# Fitting a minibinder to a DjlA N-terminal domain

A helical surface that mixes hydrophobic and charged side chains poses a double problem: a binder must cover the nonpolar parts without stranding polar groups away from water or a partner. Such a surface was the site on this target, a co-chaperone DjlA N-terminal domain-containing protein from Bacillota.

Target sequence: MEINEILISEEARRSFLIGLVFLSKADGNIDESEKYFFQNAASSLALSDESTLDLNACWEKKEMPDLSFPDRTSKIFFLREAIQLSYVSGGFSENERIFIQETAIHLGISPSILTAIEEWVIAGMVWKNNGDDLLEMEG

Starting binder, 83 residues: DEEEEEEEALEILFELFKSLFPKDFRYFLSNGDSSISFTELFKITKKAFRAFKEYAKKTGVNYEALDSLIKKFEKLLFKLFLQ

The predicted pose of the binder on its target:
């Protein structure tokens, strides 16, 4: 995975993690495991102490701050990971769909591009599952 | 000493992870497939966290010390993911 090559600036990395924290909150469930994951993600992506404190404060905030991504590639990457996270966290709830749709509008990503991103995620999950089934003895 | 004890505890967590989730463990082997996504890492770490907490409840392990160890375990998985 080349997340460090797509999310080059600290602002992109902070926006990525903040956006995913608010996505995780969309269902109203806050899990200790999610807090630890994002704490480790902030450290591993070398967020400043200030950005890390801001990220940690997001768990208690109602309103997401404006996200800032420097280019279209980072916006699409964020939306792809957000959609994928929604699928793995419990089947992509209506609250998560609304959050992703509204965020895409804010980022200037059209509904047709968002649909293409979701199709991309689904195709990737099918591809990986089929490959795992063919390659794994247990499986 | 304290660092040696932490290393031994982390090794125990890795052995428990390997025992409970052998398919997921393969993604972190030196010769394994390193193509998992950020989101797949999220899913794996969440499973590991829950399993370690359940194991600790059954064995009576101090949760405060365990939380610190789990966080270090996940940080190591992140390091392997980013390599």
């Amino acid at each position: 995975m080349e997340i460090n090559e797509i999310l080059i600036s600290e602002e992109a990395r902070r926006s990525f993690l903040i956006g995913l924290v608010f996505l995780s909150k969309a269902d109203g469930n806050i899990d200790e495991s999610e807090k630890y994951f994002f704490q480790n993600a902030a450290s591993s992506l070398a967020l400043s102490d200030e950005s890390t404190l801001d990220l940690n404060a997001c768990w208690e905030k109602k309103e997401m701050p404006d996200l800032s991504f420097p280019d279209r590639t980072s916006k699409i990457f964020f939306l792809r990971e957000a959609i994928q996270l929604s699928y793995v966290s419990g089947g992509f709830s209506e609250n998560e769909r609304i959050f992703i749709q509204e965020t895409a509008i804010h980022l200037g990503i059209s509904p047709s591009i968002l649909t293409a991103i979701e199709e991309w995620v689904i195709a990737g999950m099918v591809w990986k599952n089929n490959g795992d089934d063919l390659l794994e003895m247990e499986g | 000493d304290e660092e040696e004890e932490e290393e031994e505890a982390l090794e125990i967590l890795f052995e428990l992870f390997k025992s409970l989730f052998p398919k997921d463990f393969r993604y972190f082997l030196s010769n394994g497939d390193s193509s998992i996504s950020f989101t797949e890492l999220f899913k794996i770490t969440k499973k590991a966290f829950r399993a370690f907490k359940e194991y600790a409840k059954k064995t009576g392990v101090n949760y405060e010390a365990l939380d610190s160890l789990i966080k270090k375990f996940e940080k190591l998985l992140f390091k392997l993911f980013l390599q």

Every structure and effect described here came from a computer prediction of the interface, and none was measured. Each round edited the binder and compared the variant with the best so far, called the working design. Edits were carried forward only when the variant came out ahead.

## Round 1

Ser34Leu and Glu74Leu were expected to reduce affinity sharply. Loop position 34 made no steady contact with either side chain. In helix 4, Leu74 packed against target Tyr36, which the glutamate had only grazed, but elsewhere binder Ser37 and Thr39 lost hydrogen bonds to target Gln84 and Glu81. The new packing may not have repaid those losses.

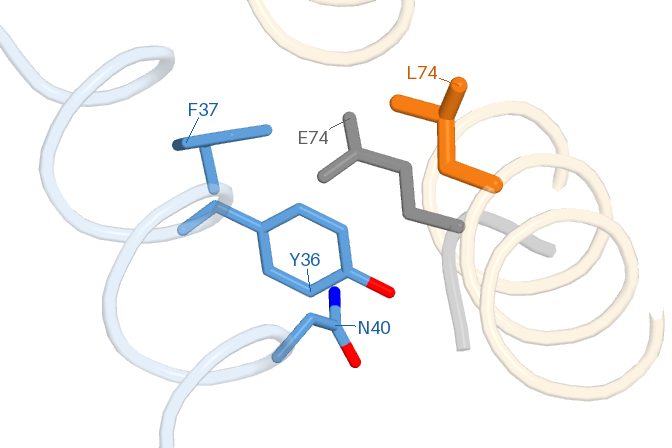
Glu74Leu beside target Tyr36, Phe37 and Asn40, with the old side chain gray, the new one orange and target residues blue. Dashes in these pictures mark polar contacts in a single prediction; the description keeps to bonds found in a majority of the models.

## Round 2

With Phe38Trp and Lys75His, the design came out far behind in the prediction. Binder Phe38, in helix 3, had nestled among target Ile3, Phe16, Leu17, Leu20, Phe37 and Ala41, whereas Lys75 had scarcely reached the target. The variant could not be placed reliably. Tryptophan may have been too bulky for that hydrophobic pocket, though it was not tested alone.

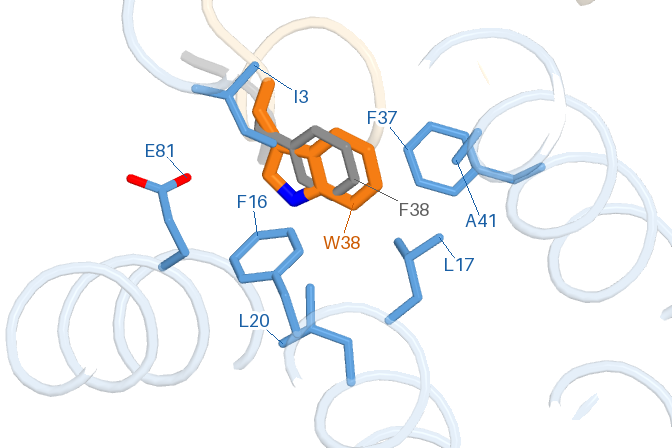
Phe38Trp with target Ile3, Phe16, Leu17, Leu20, Phe37 and Ala41.

## Round 3

Phe38Arg, Phe49Tyr and Leu82Ile were expected to reduce affinity greatly. Again no dependable binding arrangement emerged. Binder Phe49 had rested on target Ser33 and Tyr36, and Leu82 on target Ser44. Arginine at 38 was the likeliest liability, since burying a charge among nonpolar side chains is costly.

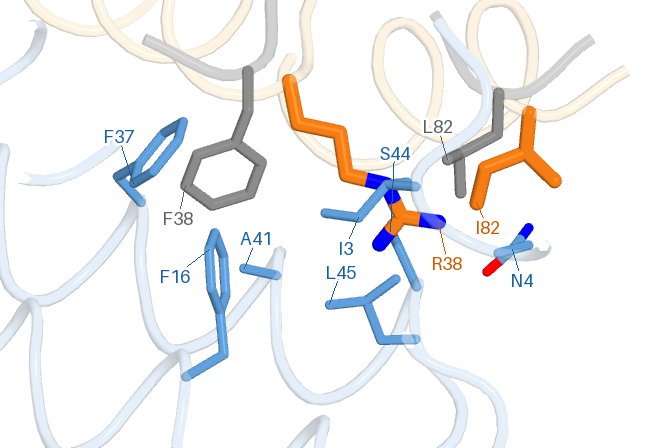
Phe38Arg and Leu82Ile, laid onto the earlier design's pose, near target Phe16, Phe37, Ala41 and Ser44.

## Round 4

Glu40Lys and Phe42Tyr, both in helix 3, left the design far behind in the prediction. Tyr42 added a hydrogen bond to target Glu34 and reached target Val88 and Ser89. Lys40, however, lost the glutamate's contact with target Lys128, plausibly through repulsion, and binder Phe38 slipped off target Ile3. Richer contacts at one position did not make a better interface.

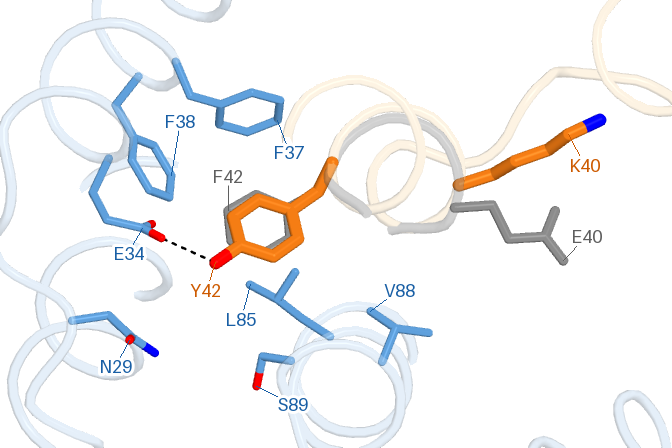
Phe42Tyr and Glu40Lys with target Glu34, Phe37, Leu85, Val88 and Ser89.

## Round 5

Thr39Ser, Phe42Leu and Phe49Tyr were expected to enhance affinity, and all three entered the working design. Ser39 kept the threonine's hydrogen bonds to target Glu81 while releasing target Val88. Leu42 retained target Glu34, Phe37 and Leu85 and added target Phe38. Tyr49 stayed on target Ser33 but left Tyr36. The smaller side chains at 39 and 42 may have let helix 3 seat better, but the credit belonged to the set.

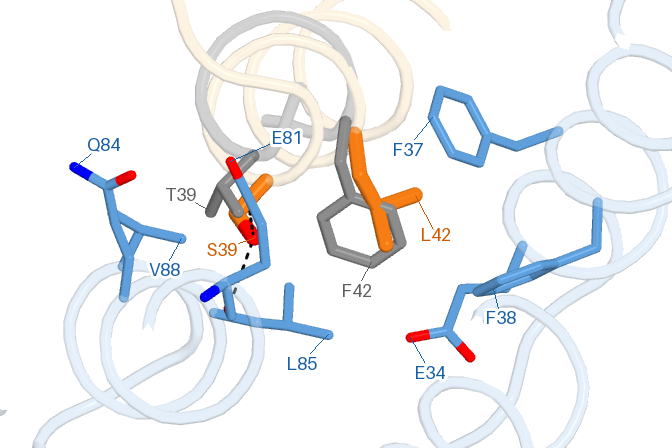
Thr39Ser and Phe42Leu with target Glu34, Phe37, Phe38, Glu81 and Leu85.

## Round 6

The variant bearing Ser37Thr, Ile44Val and Lys71Asn came out behind in the prediction. Loop residue Ser37 had hydrogen-bonded to target Gln84; threonine lost that bond despite keeping a hydroxyl. In helix 4, Asn71 traded packing on target Tyr36 for a hydrogen bond to target Asn40, perhaps a poor exchange. Position 44 had no steady contact before or after.

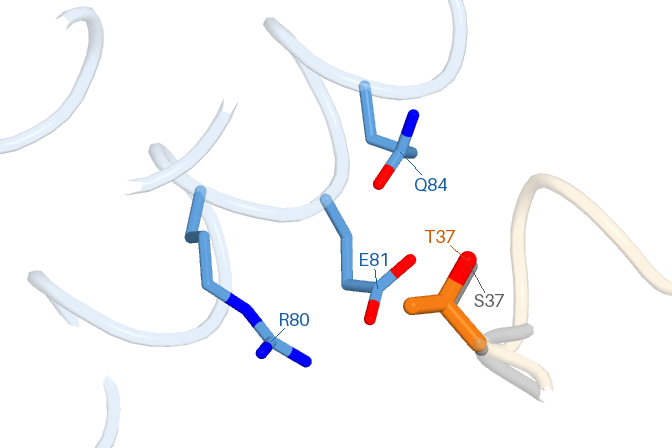
Ser37Thr near target Arg80, Glu81 and Gln84.

## Round 7

Tyr27Arg, Phe52Met and Phe81Tyr were expected to reduce affinity. In helix 2, Arg27 turned a marginal contact into a salt bridge with target Asp132 and a hydrogen bond to target Asn129, while Tyr81 settled against target Ile3. Position 52 stayed off the interface. Binder Glu74 lost its packing on target Tyr36, but the contacts did not readily explain the decline.

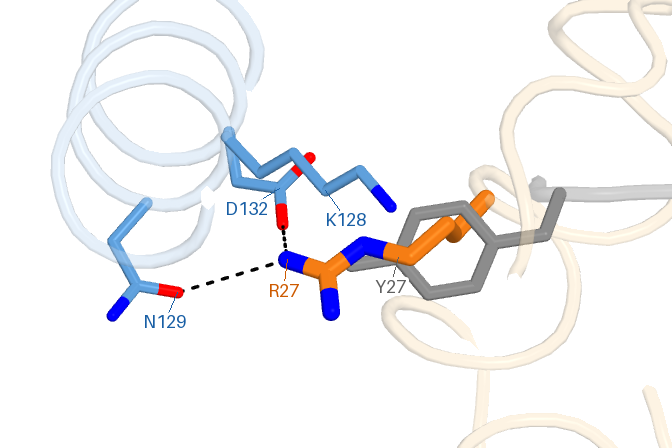
Tyr27Arg with target Lys128, Asn129 and Asp132, the old binder laid onto the new pose.

## Round 8

Lys23Leu, Glu40Val and Phe81Gln put the design far behind in the prediction. Its placement on the target became uncertain. Binder Lys23, in helix 2, had lain against target Asp132 and Glu136, and Glu40 had formed a salt bridge with target Lys128; Phe81 had only brushed target Ile3. Removing two complementary charges together was a plausible cause.

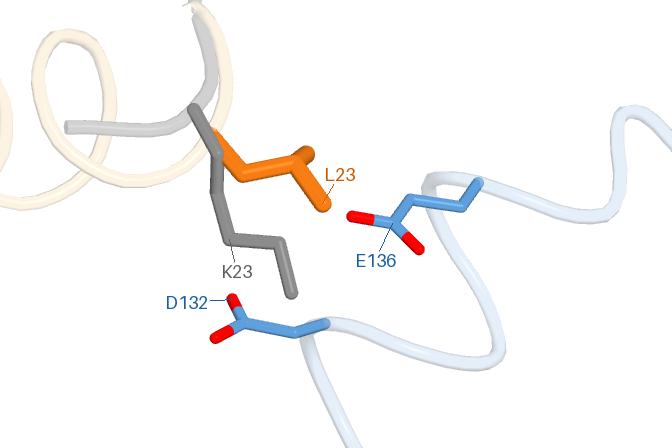
Lys23Leu, laid onto the earlier design's pose, beside target Asp132 and Glu136.

## Round 9

Phe28Leu, Leu42Phe and Glu74Leu were expected to reduce affinity substantially. Position 28 made no steady contact, and the restored Phe42 touched the same target residues as leucine had. Leu74 gave up the glutamate's hydrogen bond to target Ser33 and its packing on target Tyr36. Here the leucine apparently sacrificed a polar contact without finding a surface to cover.

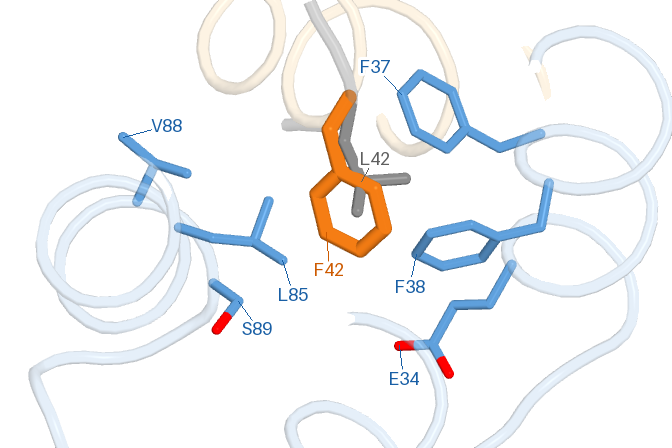
Leu42Phe among target Glu34, Phe37, Phe38 and Leu85.

## Round 10

With Lys23Glu, Tyr27Arg and Thr45Ser, the design fell behind in the prediction. Arg27 again paired with target Asp132, but Glu23 brought a negative charge close to that residue and to target Glu136. In helix 3, Ser45 lacked threonine's methyl group and largely withdrew from target Phe37. Repulsion and thinner packing could both have contributed.

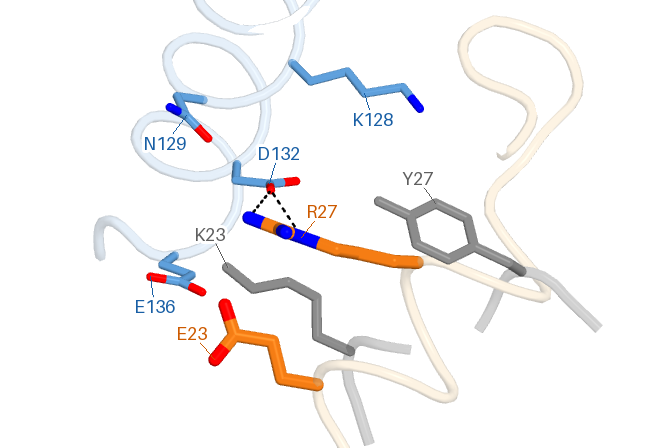
Lys23Glu and Tyr27Arg near target Lys128, Asn129, Asp132 and Glu136.

## Round 11

Leu41Ala and Lys71Asn were expected to reduce affinity markedly. Ala41, in helix 3, still touched target Phe37, though with much less nonpolar surface to offer. Asn71 once more left target Tyr36 for Asn40, and binder Phe38 and Leu42 each lost a hydrophobic contact. The two shorter side chains may have loosened the surrounding packing.

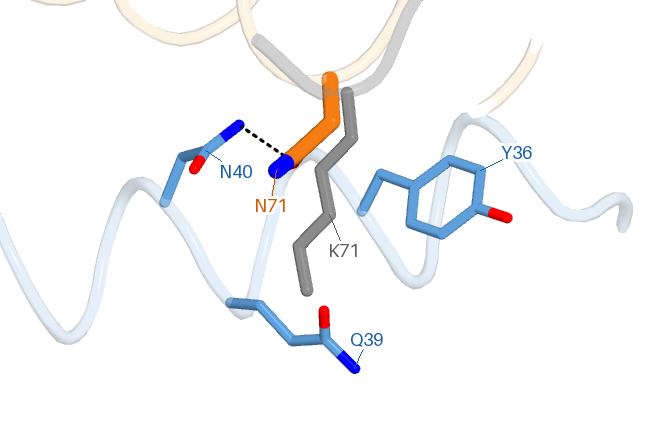
Lys71Asn with target Tyr36, Gln39 and Asn40.

## Round 12

Lys71Arg and Phe81Met came out far behind in the prediction. Arg71 still lay on target Tyr36, and Met81, like phenylalanine, hardly reached target Ile3. Elsewhere, binder Phe38 lost target Ile3 and Leu42 lost target Glu34, but the edited positions offered no clear explanation for so large a drop.

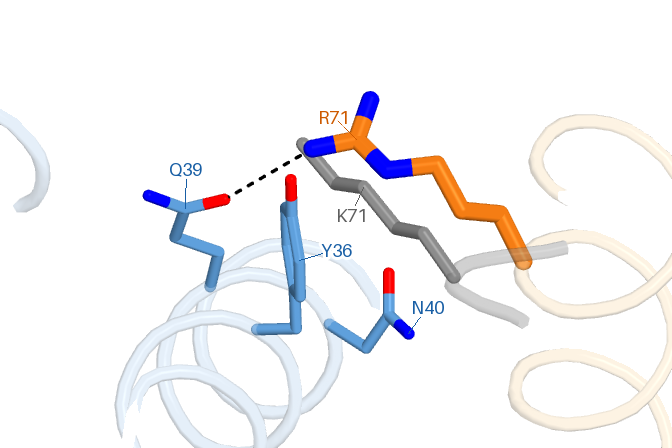
Lys71Arg with target Tyr36, Gln39 and Asn40.

## Round 13

Ser39Ala, Glu74Leu and Lys75Ser were expected to reduce affinity. Lacking a hydroxyl, Ala39 kept only its backbone hydrogen bond to target Glu81. Leu74 again lost target Ser33 and Tyr36, and the short Ser75 no longer packed on target Asn40. Each edit removed an interaction, so the cost may have been shared.

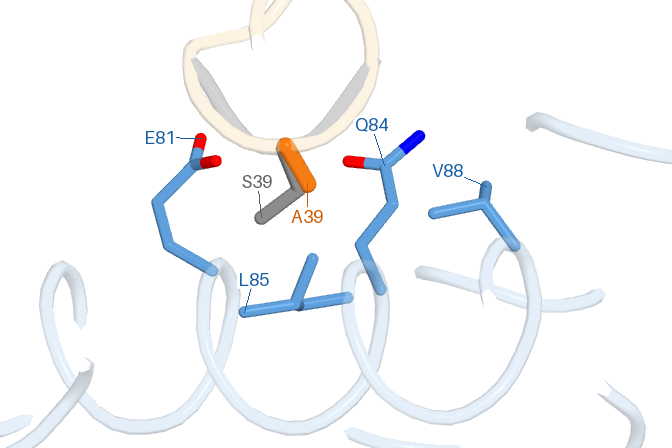
Ser39Ala with target Glu81, Gln84, Leu85 and Val88.

## Round 14

Ile70Phe, Glu74Leu and Phe81Tyr, all in helix 4, came out ahead in the prediction and joined the working design. Phe70 reached target Tyr36, with which isoleucine had made no steady contact. Leu74 now packed on target Tyr36 and Asn40, and Tyr81 on target Ile3. Binder Tyr49 and Asp67 also engaged target Tyr36. Leu74 and Tyr81 had both appeared in losing variants, so their value may have depended on context, such as the new ring at 70.

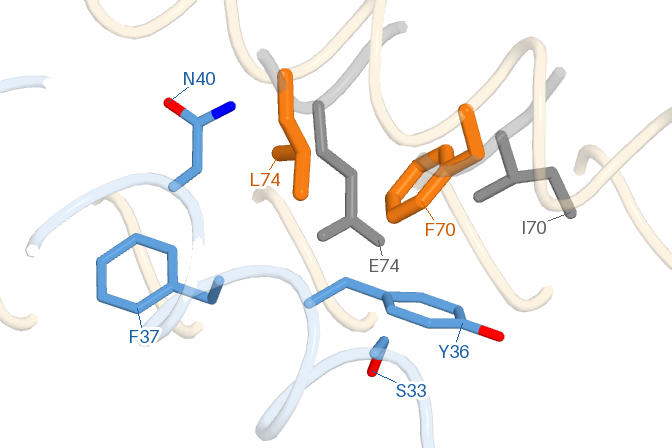
Glu74Leu and Ile70Phe against target Ser33, Tyr36, Phe37 and Asn40.

## Round 15

Glu40Trp and Phe78Tyr were expected to reduce affinity. Trp40 spread across target Gln84, Val88 and Lys128 but forfeited the salt bridge to that lysine. In helix 4, Phe78 had packed on target Phe37, Asn40, Ala41 and Ser44; tyrosine kept only Ser44. Its hydroxyl may have been hard to accommodate in that close fit.

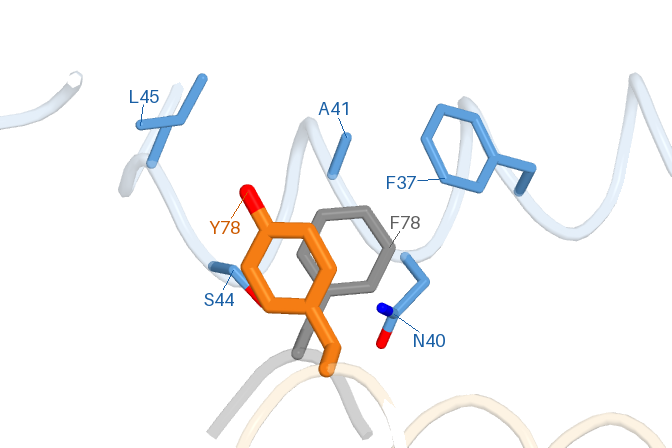
Phe78Tyr beside target Phe37, Asn40, Ala41 and Ser44.

## Round 16

Phe28Leu and Asn31Ser were expected to enhance affinity, and both were kept. Neither position, one in helix 2 and one in the following loop, touched the target steadily before or after. The contacts left the gain unexplained, although an effect on the binder's own shape was possible.

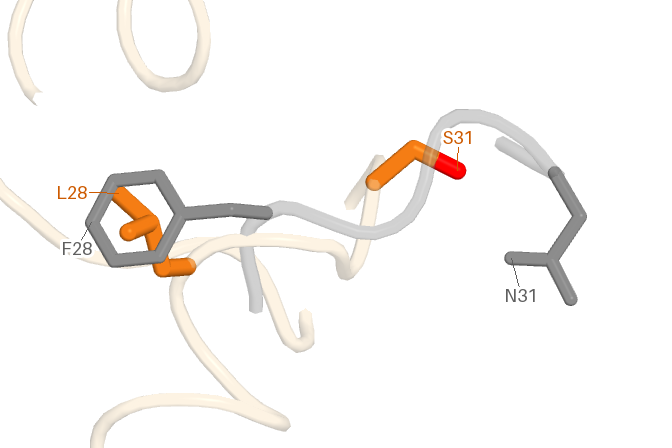
Phe28Leu and Asn31Ser, with no target residue close enough to be drawn.

## Round 17

Phe38His, Leu42Lys and Tyr81Ser sent the design far behind in the prediction. His38 held target Phe16 and Phe37 but lost the rest of the pocket, and Ser81 fell short of target Ile3. Lys42 gained a salt bridge with target Glu34, which probably could not offset the missing hydrophobic packing.

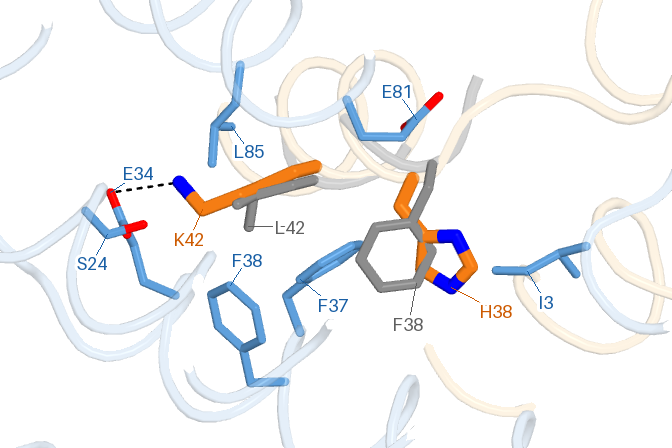
Phe38His and Leu42Lys with target Ile3, Glu34, Phe37, Phe38 and Leu85.

## Round 18

Ala9Leu and Phe17Glu were expected to reduce affinity steeply. Neither helix 1 position had a steady target contact, though binder Arg26 lost its salt bridge to target Asp132. Exchanging a hydrophobic ring for a charge may have disturbed the binder's fold, which the contacts alone could not show.

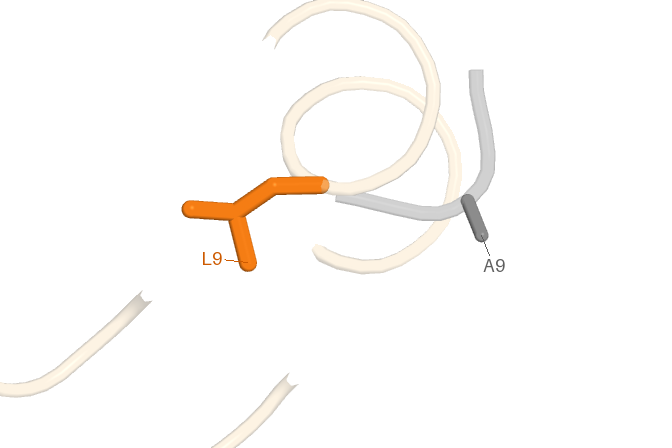
Ala9Leu, with the old binder laid onto the new pose and no target residue close enough to be drawn.

## The final design and the target's preferences

The best design was that of round 16, which also carried the edits of rounds 5 and 14. It came out far ahead of the start in the prediction, with a confidently modelled interface.

Final sequence: DEEEEEEEALEILFELFKSLFPKDFRYLLSSGDSSISFSELLKITKKAYRAFKEYAKKTGVNYEALDSLFKKFLKLLFKLYLQ

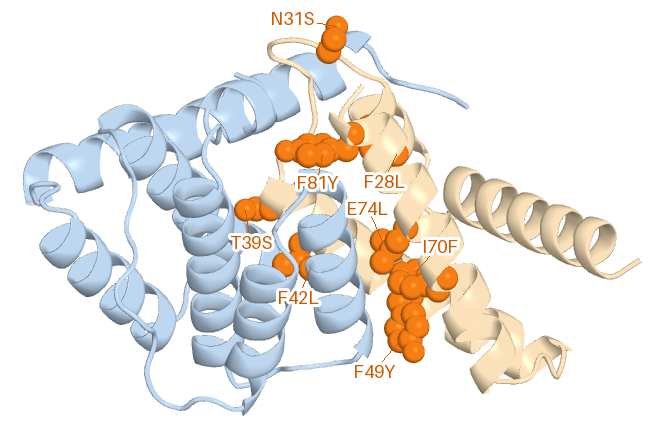
The final complex, with the target pale blue, the binder pale orange and side chains that differ from the start as orange spheres.

The predictions favored a hydrophobic center built on binder helices 3 and 4. Phe38 filled the pocket around target Phe16, Leu17 and Leu20, while Leu41, Leu42, Thr45 and Phe78 surrounded target Phe37. Binder Tyr49, Phe70, Lys71 and Leu74 offered rings or long carbon chains to target Tyr36, and Tyr81 covered target Ile3.

Around that center, they favored matched polar groups: a small hydroxyl-bearing residue at binder position 39 for target Glu81, glutamate at 40 for target Lys128, and positive charges at 23 and 26 for target Asp132 and at 46 for target Glu34.

Since edits always came in groups, the cautions were inferences. The predictions argued against a larger, polar or charged replacement for binder Phe38, a hydroxyl on Phe78, shorter side chains at 41 and 71, and removing or reversing the charges at 23 and 40. They also argued against trading established packing for one new hydrogen bond or salt bridge, and against treating positions away from the interface as free to change.